# Fitting a minibinder around a tryptophan in XisI

Let's begin with a tryptophan. It sits in a loop of our target, the XisI protein from Bacteroidota, and offers a broad aromatic face to an 84-residue minibinder.

Here is the target: MDTIEHYKSIIKKVLKNHASGYQMPNTEEYTEQLIIDDEHGHYLLMGVGWQQYKRLHGINLHIDIIGEKVYIQQDWTERGIALELEEQGIPKKDIVLAFHAPYRRPLIEEYAVR

And here is the starting binder: RDELPRFLYRKSRNFSRASSYALEFILDNPDELGDMDDEDALDALRSRMSGSPSYYGMPDAFIERMESSFLRIIREFRRLRREQ

A model of the two together, with the target as the first chain:
């Protein structure tokens, strides 16, 4: 019932769905690791593995709760994770598209600047 | 003038990193981007992505999806610009 606890629940649900997504073609030992820090509001989905000689190691999704807002720090998804969070009930006014530099954020009027 | 890039961004219905790159690039280079072909636009995108610490650790499929989404948005911008 608490708004922040509700947002945490939505974030984890959405990230879990991405962790169980399609197999990555032409990879070896590829896994997506869900890293959850509920106490400090940090939620990461990391990709780890190999693609032939290429080390796969990166942040596929990174969402923070800062104050009462949801910050999307990194998003490699095709649809955009903001859209998925909104579909689950997090309003645009509580989402910060943090991959935009702060001076650009006012141009996207429906989302929070901070 | 700045309305067209914002309209295009909203029309994409996709507030992903690809939409972000496209919007930023259009706003920063409105006259130059309109004259770029797909290859030039992709080169600019790749230059931007390579500044991200995660870029080099991403699967090729993620990078290809980002590039495809970016081009889709840029092509729509060119189309709308020609119609005006």
């Amino acid at each position: 019932m608490d708004t922040i606890e509700h947002y945490k629940s939505i974030i984890k649900k959405v990230l879990k769905n991405h962790a169980s997504g399609y197999q990555m073609p032409n990879t070896e030992e590829y896994t997506e690791q869900l890293i959850i820090d509920d106490e400090h509001g940090h939620y990461l989905l990391m990709g780890v593995g190999w693609q032939q000689y290429k080390r796969l190691h990166g942040i596929n999704l990174h969402i923070d709760i800062i104050g009462e807002k949801v910050y999307i720090q990194q998003d490699w998804t095709e649809r955009g994770i903001a859209l998925e969070l909104e579909e689950q009930g997090i309003p645009k006014k509580d989402i910060v598209l943090a991959f935009h530099a702060p001076y650009r954020r006012p141009l996207i009027e429906e989302y929070a600047v901070r | 003038r700045d309305e067209l890039p914002r309209f295009l961004y909203r029309k994409s219905r996709n507030f992903s990193r690809a939409s972000s790159y496209a919007l930023e690039f259009i706003l920063d280079n409105p006259d130059e981007l309109g004259d770029m072909d797909d290859e030039d636009a992709l080169d600019a995108l790749r230059s931007r992505m390579s500044g991200s610490p995660s870029y080099y650790g991403m699967p090729d499929a993620f990078i290809e999806r980002m590039e495809s989404s970016f081009l889709r948005i840029i092509r729509e911008f060119r189309r709308l610009r020609r119609e005006q």

Every structure and binding effect I describe is a computational prediction, not a measurement.

That tryptophan is W76, and the binder's M58, F62 and M66 start out gathered around it. At each step, a script makes three mutations in the baseline, our best design so far. Mutations always belong to the binder, and the partners I name for them belong to the target.

## Step 1: E24R, D60E, R65Y

E24 rests against the target's R104, D60 holds Q51 and forms a salt bridge with K54, and R65 hydrogen-bonds to the W76 backbone. This variant looks, in prediction, like a far worse binder than the baseline. No reliable pose emerges, so we cannot inspect contacts, though an arginine facing R104 could repel it. We keep the starting design.

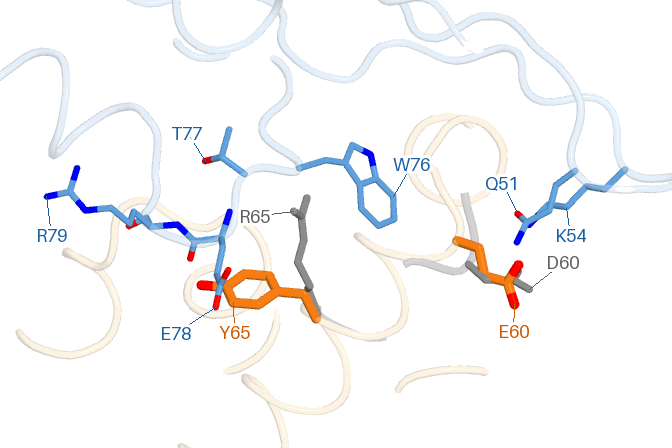
D60E and R65Y overlaid on the earlier pose near Q51, K54 and W76, with old side chains gray, new ones orange and target residues blue. Dashes in these pictures mark polar contacts in a single prediction; the discussion ignores those that don't recur across predictions.

## Step 2: G57D, M58L, M66V

G57 shares a backbone hydrogen bond with the target's H57, and both methionines lean on W76. If these mutations are made, binding is predicted to be better, and they become our baseline.

The pose shifts. D57 gives up that bond, L58 and V66 stay against W76, and the binder's R17 gains both W76 packing and a backbone bond to D75. Shorter, branched side chains may let the binder settle more snugly, but we cannot credit any single mutation.

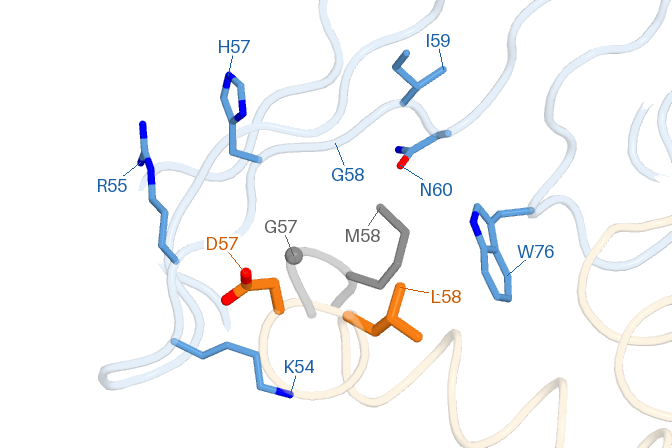
M58L and G57D with target K54, H57 and W76.

## Step 3: N14K, S20A, F62A

N14 has no steady partner, S20 meets the target's F99 and H100, and F62 nestles among M24, N60 and W76. Given these mutations, we would expect greatly diminished binding. K14 only grazes R79, A20 keeps just F99, and A62 holds nothing. Removing the ring probably leaves a hollow in the interface.

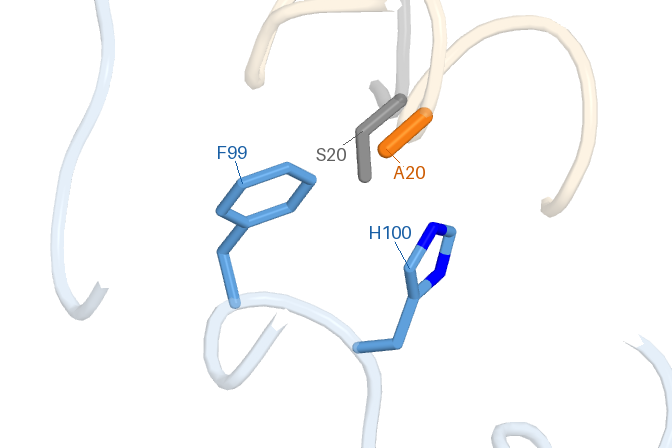
S20A beside target F99 and H100.

## Step 4: Y9L, R17K, S20T

Y9, in helix 1, spans the target's H100, L107 and I108. In helix 2, R17 holds D75 and W76, while S20 meets F99 and H100. With this variant, predicted affinity decreases. K17 preserves its contacts and T20 adds a hydrogen bond to H100, but L9 retains only L107. Perhaps leucine cannot cover the surface that tyrosine does.

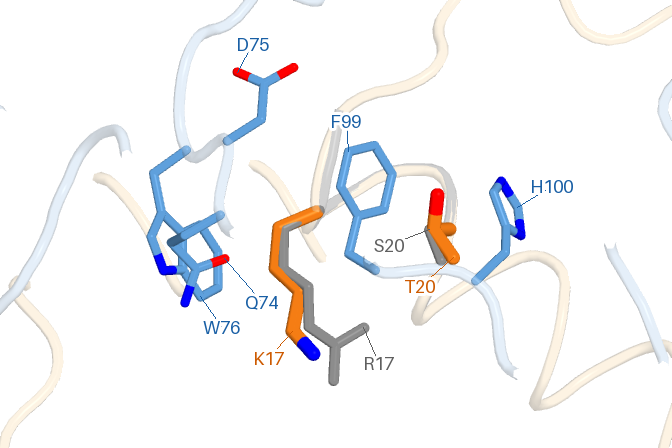
R17K and S20T with target D75, W76, F99 and H100.

## Step 5: P5K, R6W, F62V

P5 brushes the target's L107, R6 lies against it while bonding to the P106 backbone, and F62 spans M24, N60 and W76. The short version: much worse predicted binding. K5 has no steady contact, W6 loses the hydrogen bond, and V62 reaches only W76. Being hydrophobic seems not to be enough at position 62.

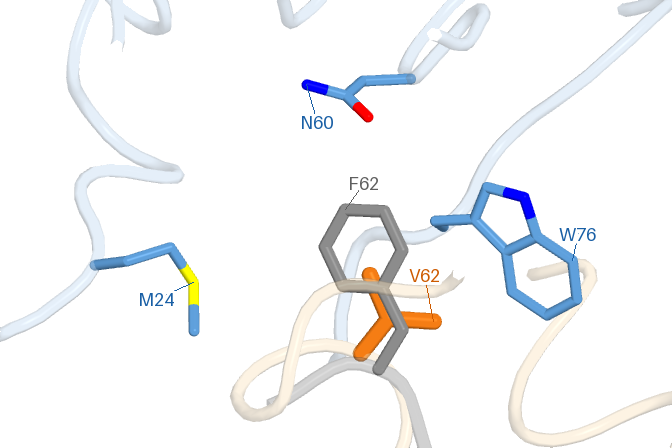
F62V among target M24, N60 and W76.

## Step 6: P5M, R17K, D60N

P5 sits near the target's L107, R17 engages D75 and W76, and D60 grips Q51 and K54. The modelled variant looks like a worse binder than the baseline. M5 stays peripheral and K17 keeps both partners, but N60 hardly meets either of its own. An amide cannot replace a carboxylate in a salt bridge, which may contribute.

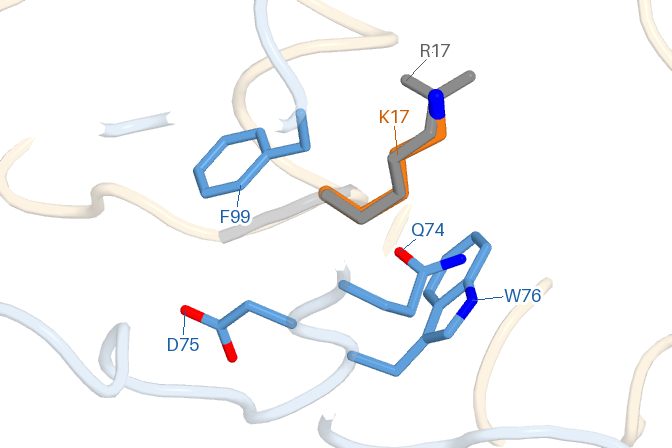
R17K near target Q74, D75 and W76.

## Step 7: S20A, R65K, F70H

S20 contacts the target's F99 and H100, R65 bonds to the W76 backbone and lies along E78, and F70 has no lasting partner. With these mutations, binding is expected to be far poorer. A20 loses H100, K65 merely skims E78, and H70 finds nothing. Lysine keeps the charge, so arginine's reach and bonding geometry may be what position 65 needs.

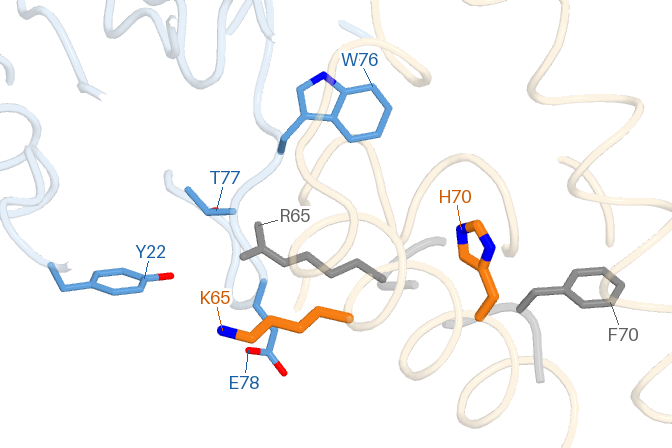
R65K and F70H with target Y22, W76 and E78.

## Step 8: F15L, R17W, F62G

F15 reaches from a loop to the target's L97 and Y111, while R17 and F62 both touch W76. Here the model expects sharply diminished binding. The binder shifts, and although W17 adds F99, L15 makes only glancing contacts and G62 no steady ones. Losing both phenylalanines plausibly outweighs the gain, and glycine may also loosen helix 6.

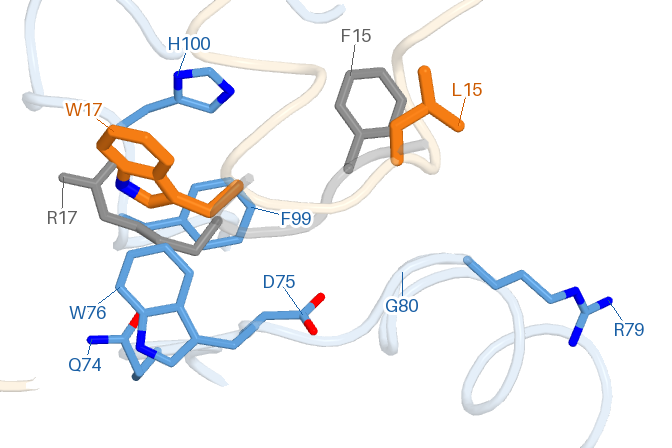
F15L and R17W near target D75, W76, R79 and F99.

## Step 9: D2E, R17Y, A61E

D2 has no regular partner, R17 holds the target's D75 and W76, and A61 just reaches M24. Predicted affinity increases relative to the baseline, so we carry all three mutations forward.

E2 remains uninvolved. Y17 keeps both contacts and adds Q74, while E61 settles against Y22 and M24 and hydrogen-bonds to Y22. Elsewhere, the binder's N14 now bonds to H100, and E24 takes over the R104 salt bridge from the binder's D28. The tyrosine's flat ring and the glutamate's reach could both help.

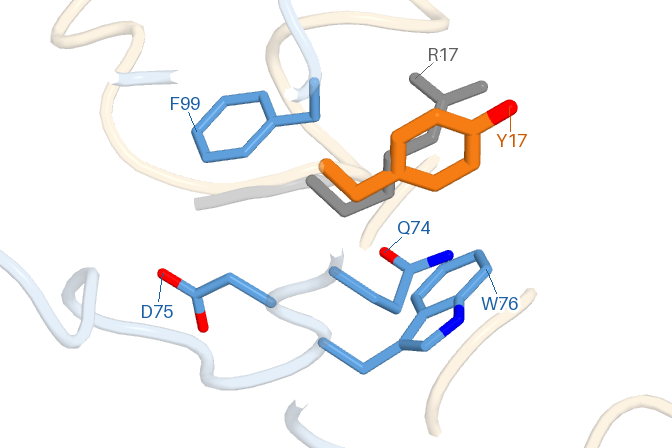
R17Y with target Q74, D75, W76 and F99.

## Step 10: R6M, S16R, Y17W

R6 rests on the target's L107, S16 skirts the loop around T77, and Y17 engages Q74, D75 and W76. In short, we expect much worse binding. The mutated positions keep their partners, and W17 even adds F99, so local contacts don't explain it. The binder's N14 does lose its bonds to H100, which might reflect an indirect disturbance.

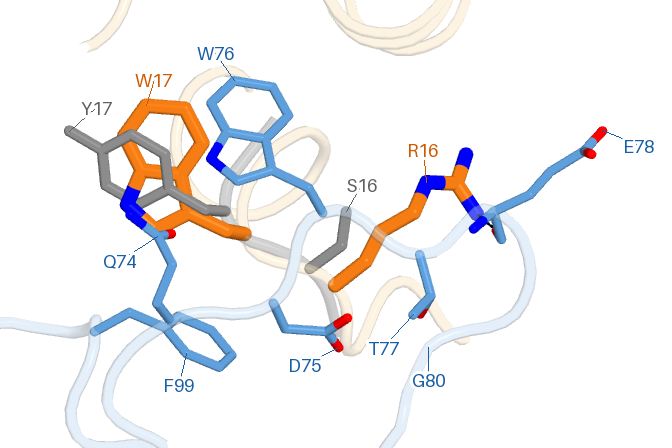
Y17W and S16R with target Q74, W76, T77 and F99.

## Step 11: Y56F, D57E, E61D

Y56 and D57 lightly touch the target around K54, and E61 bonds to Y22. This variant looks like a far worse binder in the prediction. F56 stays marginal and E57 gains a backbone bond to H57, but D61 loses Y22, and the binder's N14 lets go of H100. Aspartate, one carbon shorter than glutamate, may simply fall short of Y22.

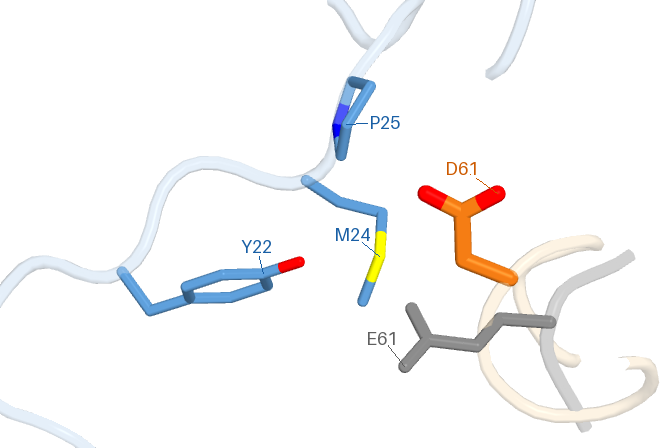
E61D beside target Y22, M24 and P25.

## Step 12: A18K, P59S, R65L

A18 tucks against the target's W76, P59 meets M24 and L56, and R65 bonds to the W76 backbone. If we make these mutations, computed binding is much poorer. The binder cannot be placed with confidence, so explanations are speculative: lysine may crowd W76, serine may slacken the loop, and leucine's side chain cannot hydrogen-bond.

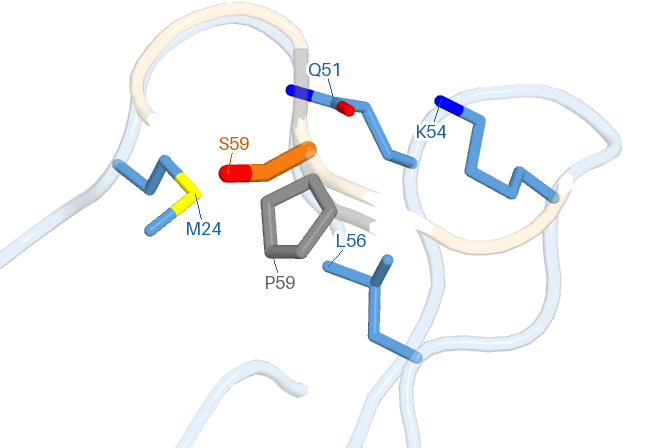
P59S overlaid on the earlier pose, near target M24 and L56.

## Step 13: R10Y, Y17L, D60L

R10 grazes the target's L107 and E109, Y17 lies against Q74 and W76, and D60 pairs with K54. Given this trio, we would expect severely diminished binding. Again there is no trustworthy pose. Giving up an aromatic contact and a salt bridge together may weaken separate parts of the interface.

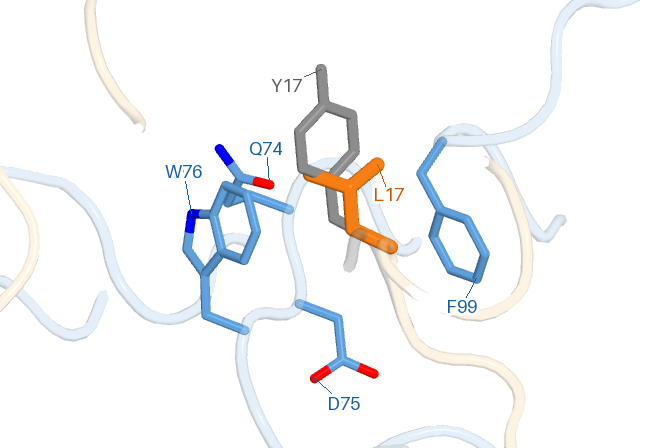
Y17L near target Q74, D75 and W76.

## Step 14: S16T, Y17K, E61A

S16 borders the target's T77 loop, Y17 covers Q74 and W76, and E61 reaches Y22 and M24. Modelled affinity falls far below the baseline's. T16 remains loosely engaged, K17 loses Q74, and A61 loses Y22. Both contacts date from step 9, which supports their value without telling us which matters more.

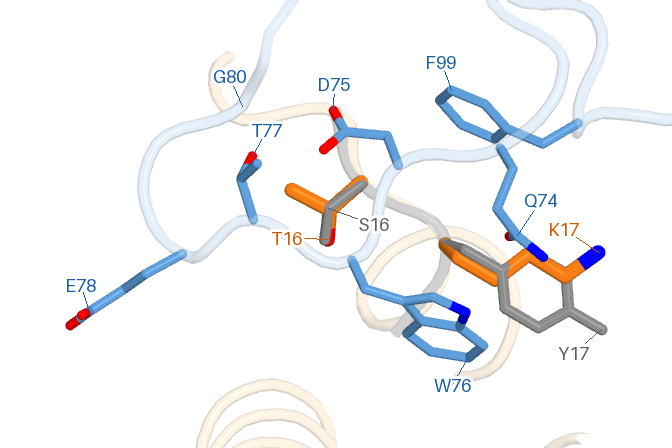
Y17K and S16T with target Q74, W76 and T77.

## Step 15: P5F, A18V, L27K

P5 and L27 sit at the fringe near the target's R104, and A18 fits against W76. The short version: far worse binding is predicted. F5 only brushes L107, V18 loses W76, and K27 puts a positive charge close to R104. Repulsion and an awkward fit at position 18 are both reasonable suspects.

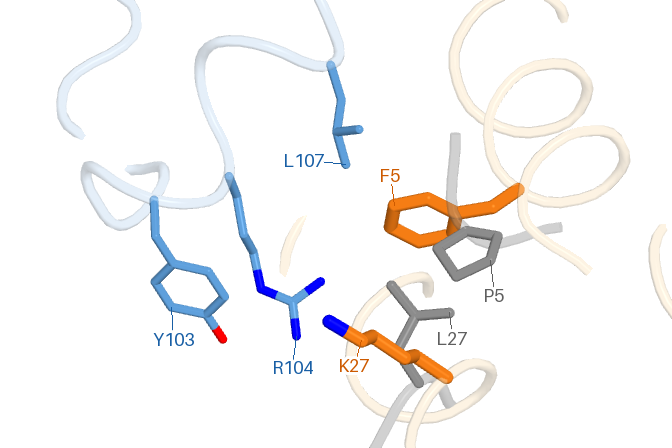
L27K and P5F near target Y103, R104 and L107.

## Step 16: D60L, E61V, F62L

These neighbors in helix 6 together hold the target's Q51, K54, Y22, M24, N60 and W76. The computed variant looks like a much worse binder than the baseline. Its placement is too uncertain to read, but aliphatic side chains cannot reproduce the acids' polar bonds, and leucine may underfill the phenylalanine's space.

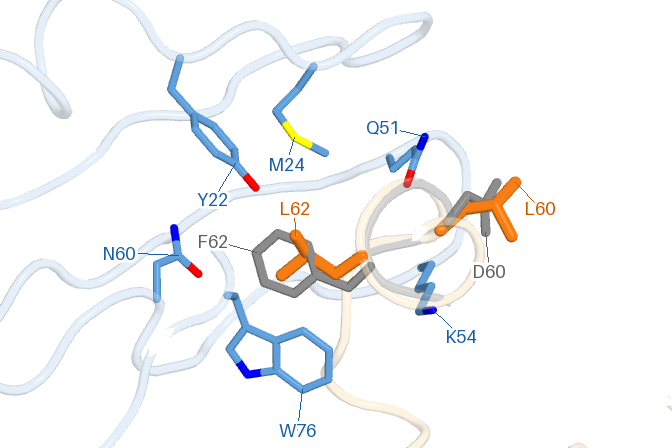
F62L and D60L with target M24, Q51, K54 and W76.

## Step 17: R10H, S16H, A18N

R10 skims the target's L107 and E109, S16 hovers by the T77 loop, and A18 touches W76. With these mutations, binding is predicted to be much poorer. H10 disengages, yet H16 gains G80 and N18 keeps W76. Those contacts explain little, although the binder's N14 once more separates from H100.

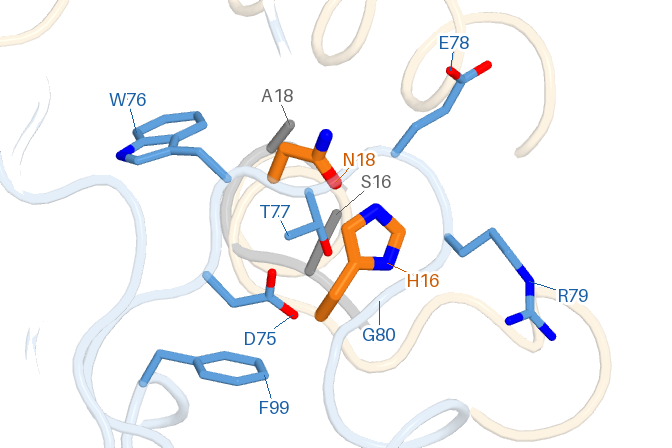
S16H and A18N near target W76, T77 and G80.

## Step 18: Y17R, E24W, D60Y

Y17 contacts the target's Q74 and W76, while E24 and D60 form salt bridges with R104 and K54. The model expects diminished binding. R17 loses Q74, and both bridges go. However, W24 covers R104 and L107 and bonds to H100, and Y60 lies across Q51 and K54 and bonds to Q52. These new contacts may partly compensate.

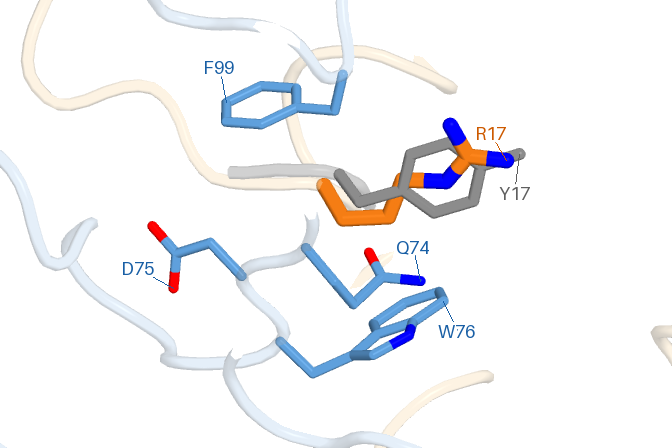
Y17R with target Q74, D75 and W76.

## Step 19: R10Y, F15L, F62I

R10 lies near the target's L107, F15 now rests on L83 and Y111, and F62 spans M24, N60 and W76. Predicted affinity drops steeply relative to the baseline. Y10 finds no steady partner, L15 loses both of its own, and I62 keeps only W76. Smaller aliphatic groups apparently lack the reach of these rings.

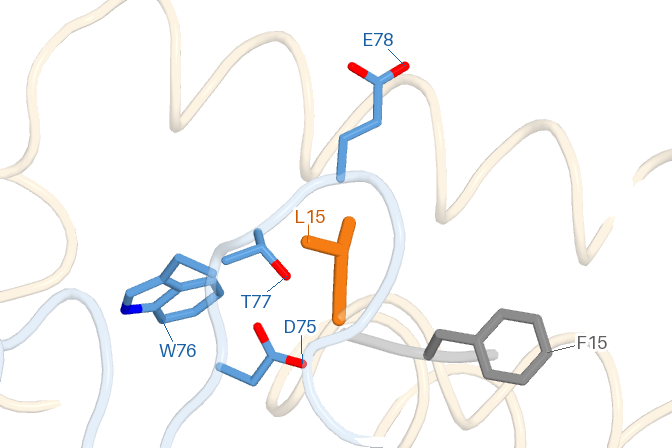
F15L near target D75, W76 and T77, with the old binder overlaid on the new pose.

## What this target wants

Our best design combines G57D, M58L and M66V with D2E, R17Y and A61E, and is predicted to bind far better than the starting one.

Here is its sequence: REELPRFLYRKSRNFSYASSYALEFILDNPDELGDMDDEDALDALRSRMSGSPSYYDLPDEFIERVESSFLRIIREFRRLRREQ

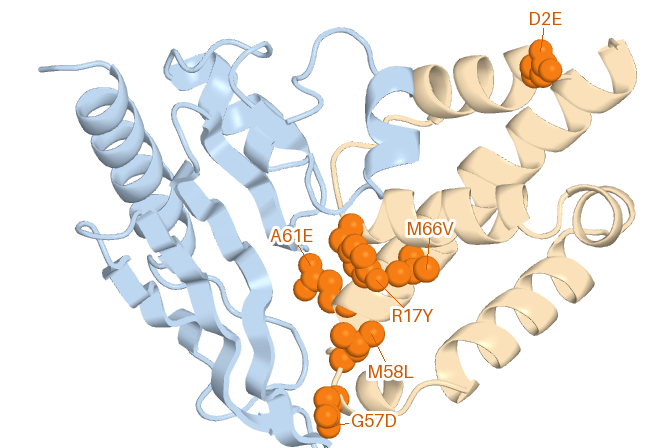
The final complex, with the target pale blue, the binder pale orange and side chains that differ from the start as orange spheres.

So let's return to the target's W76, remembering that mutations made in threes leave individual roles uncertain. The predictions favor surrounding it with aromatic Y17 and F62, aliphatic L58 and V66, and a small A18. Further out, they favor rings at binder positions 9 and 15, covering the target around L107 and Y111.

They also favor well-placed polar groups around that core: the binder's D60 for the target's K54, E61 for Y22, R65 for the W76 backbone, N14 for H100, and an acid facing R104. Position 17 adds a backbone bond to the target's D75.

What do they disfavor? Every variant that shrinks the binder's F62, enlarges A18 or S16, or replaces R65 is predicted to bind far worse, as are those placing a positive charge at 24 or 27, opposite the target's R104. Even swaps that preserve charge deserve caution, because on this surface the predictions seem to reward length and shape as well.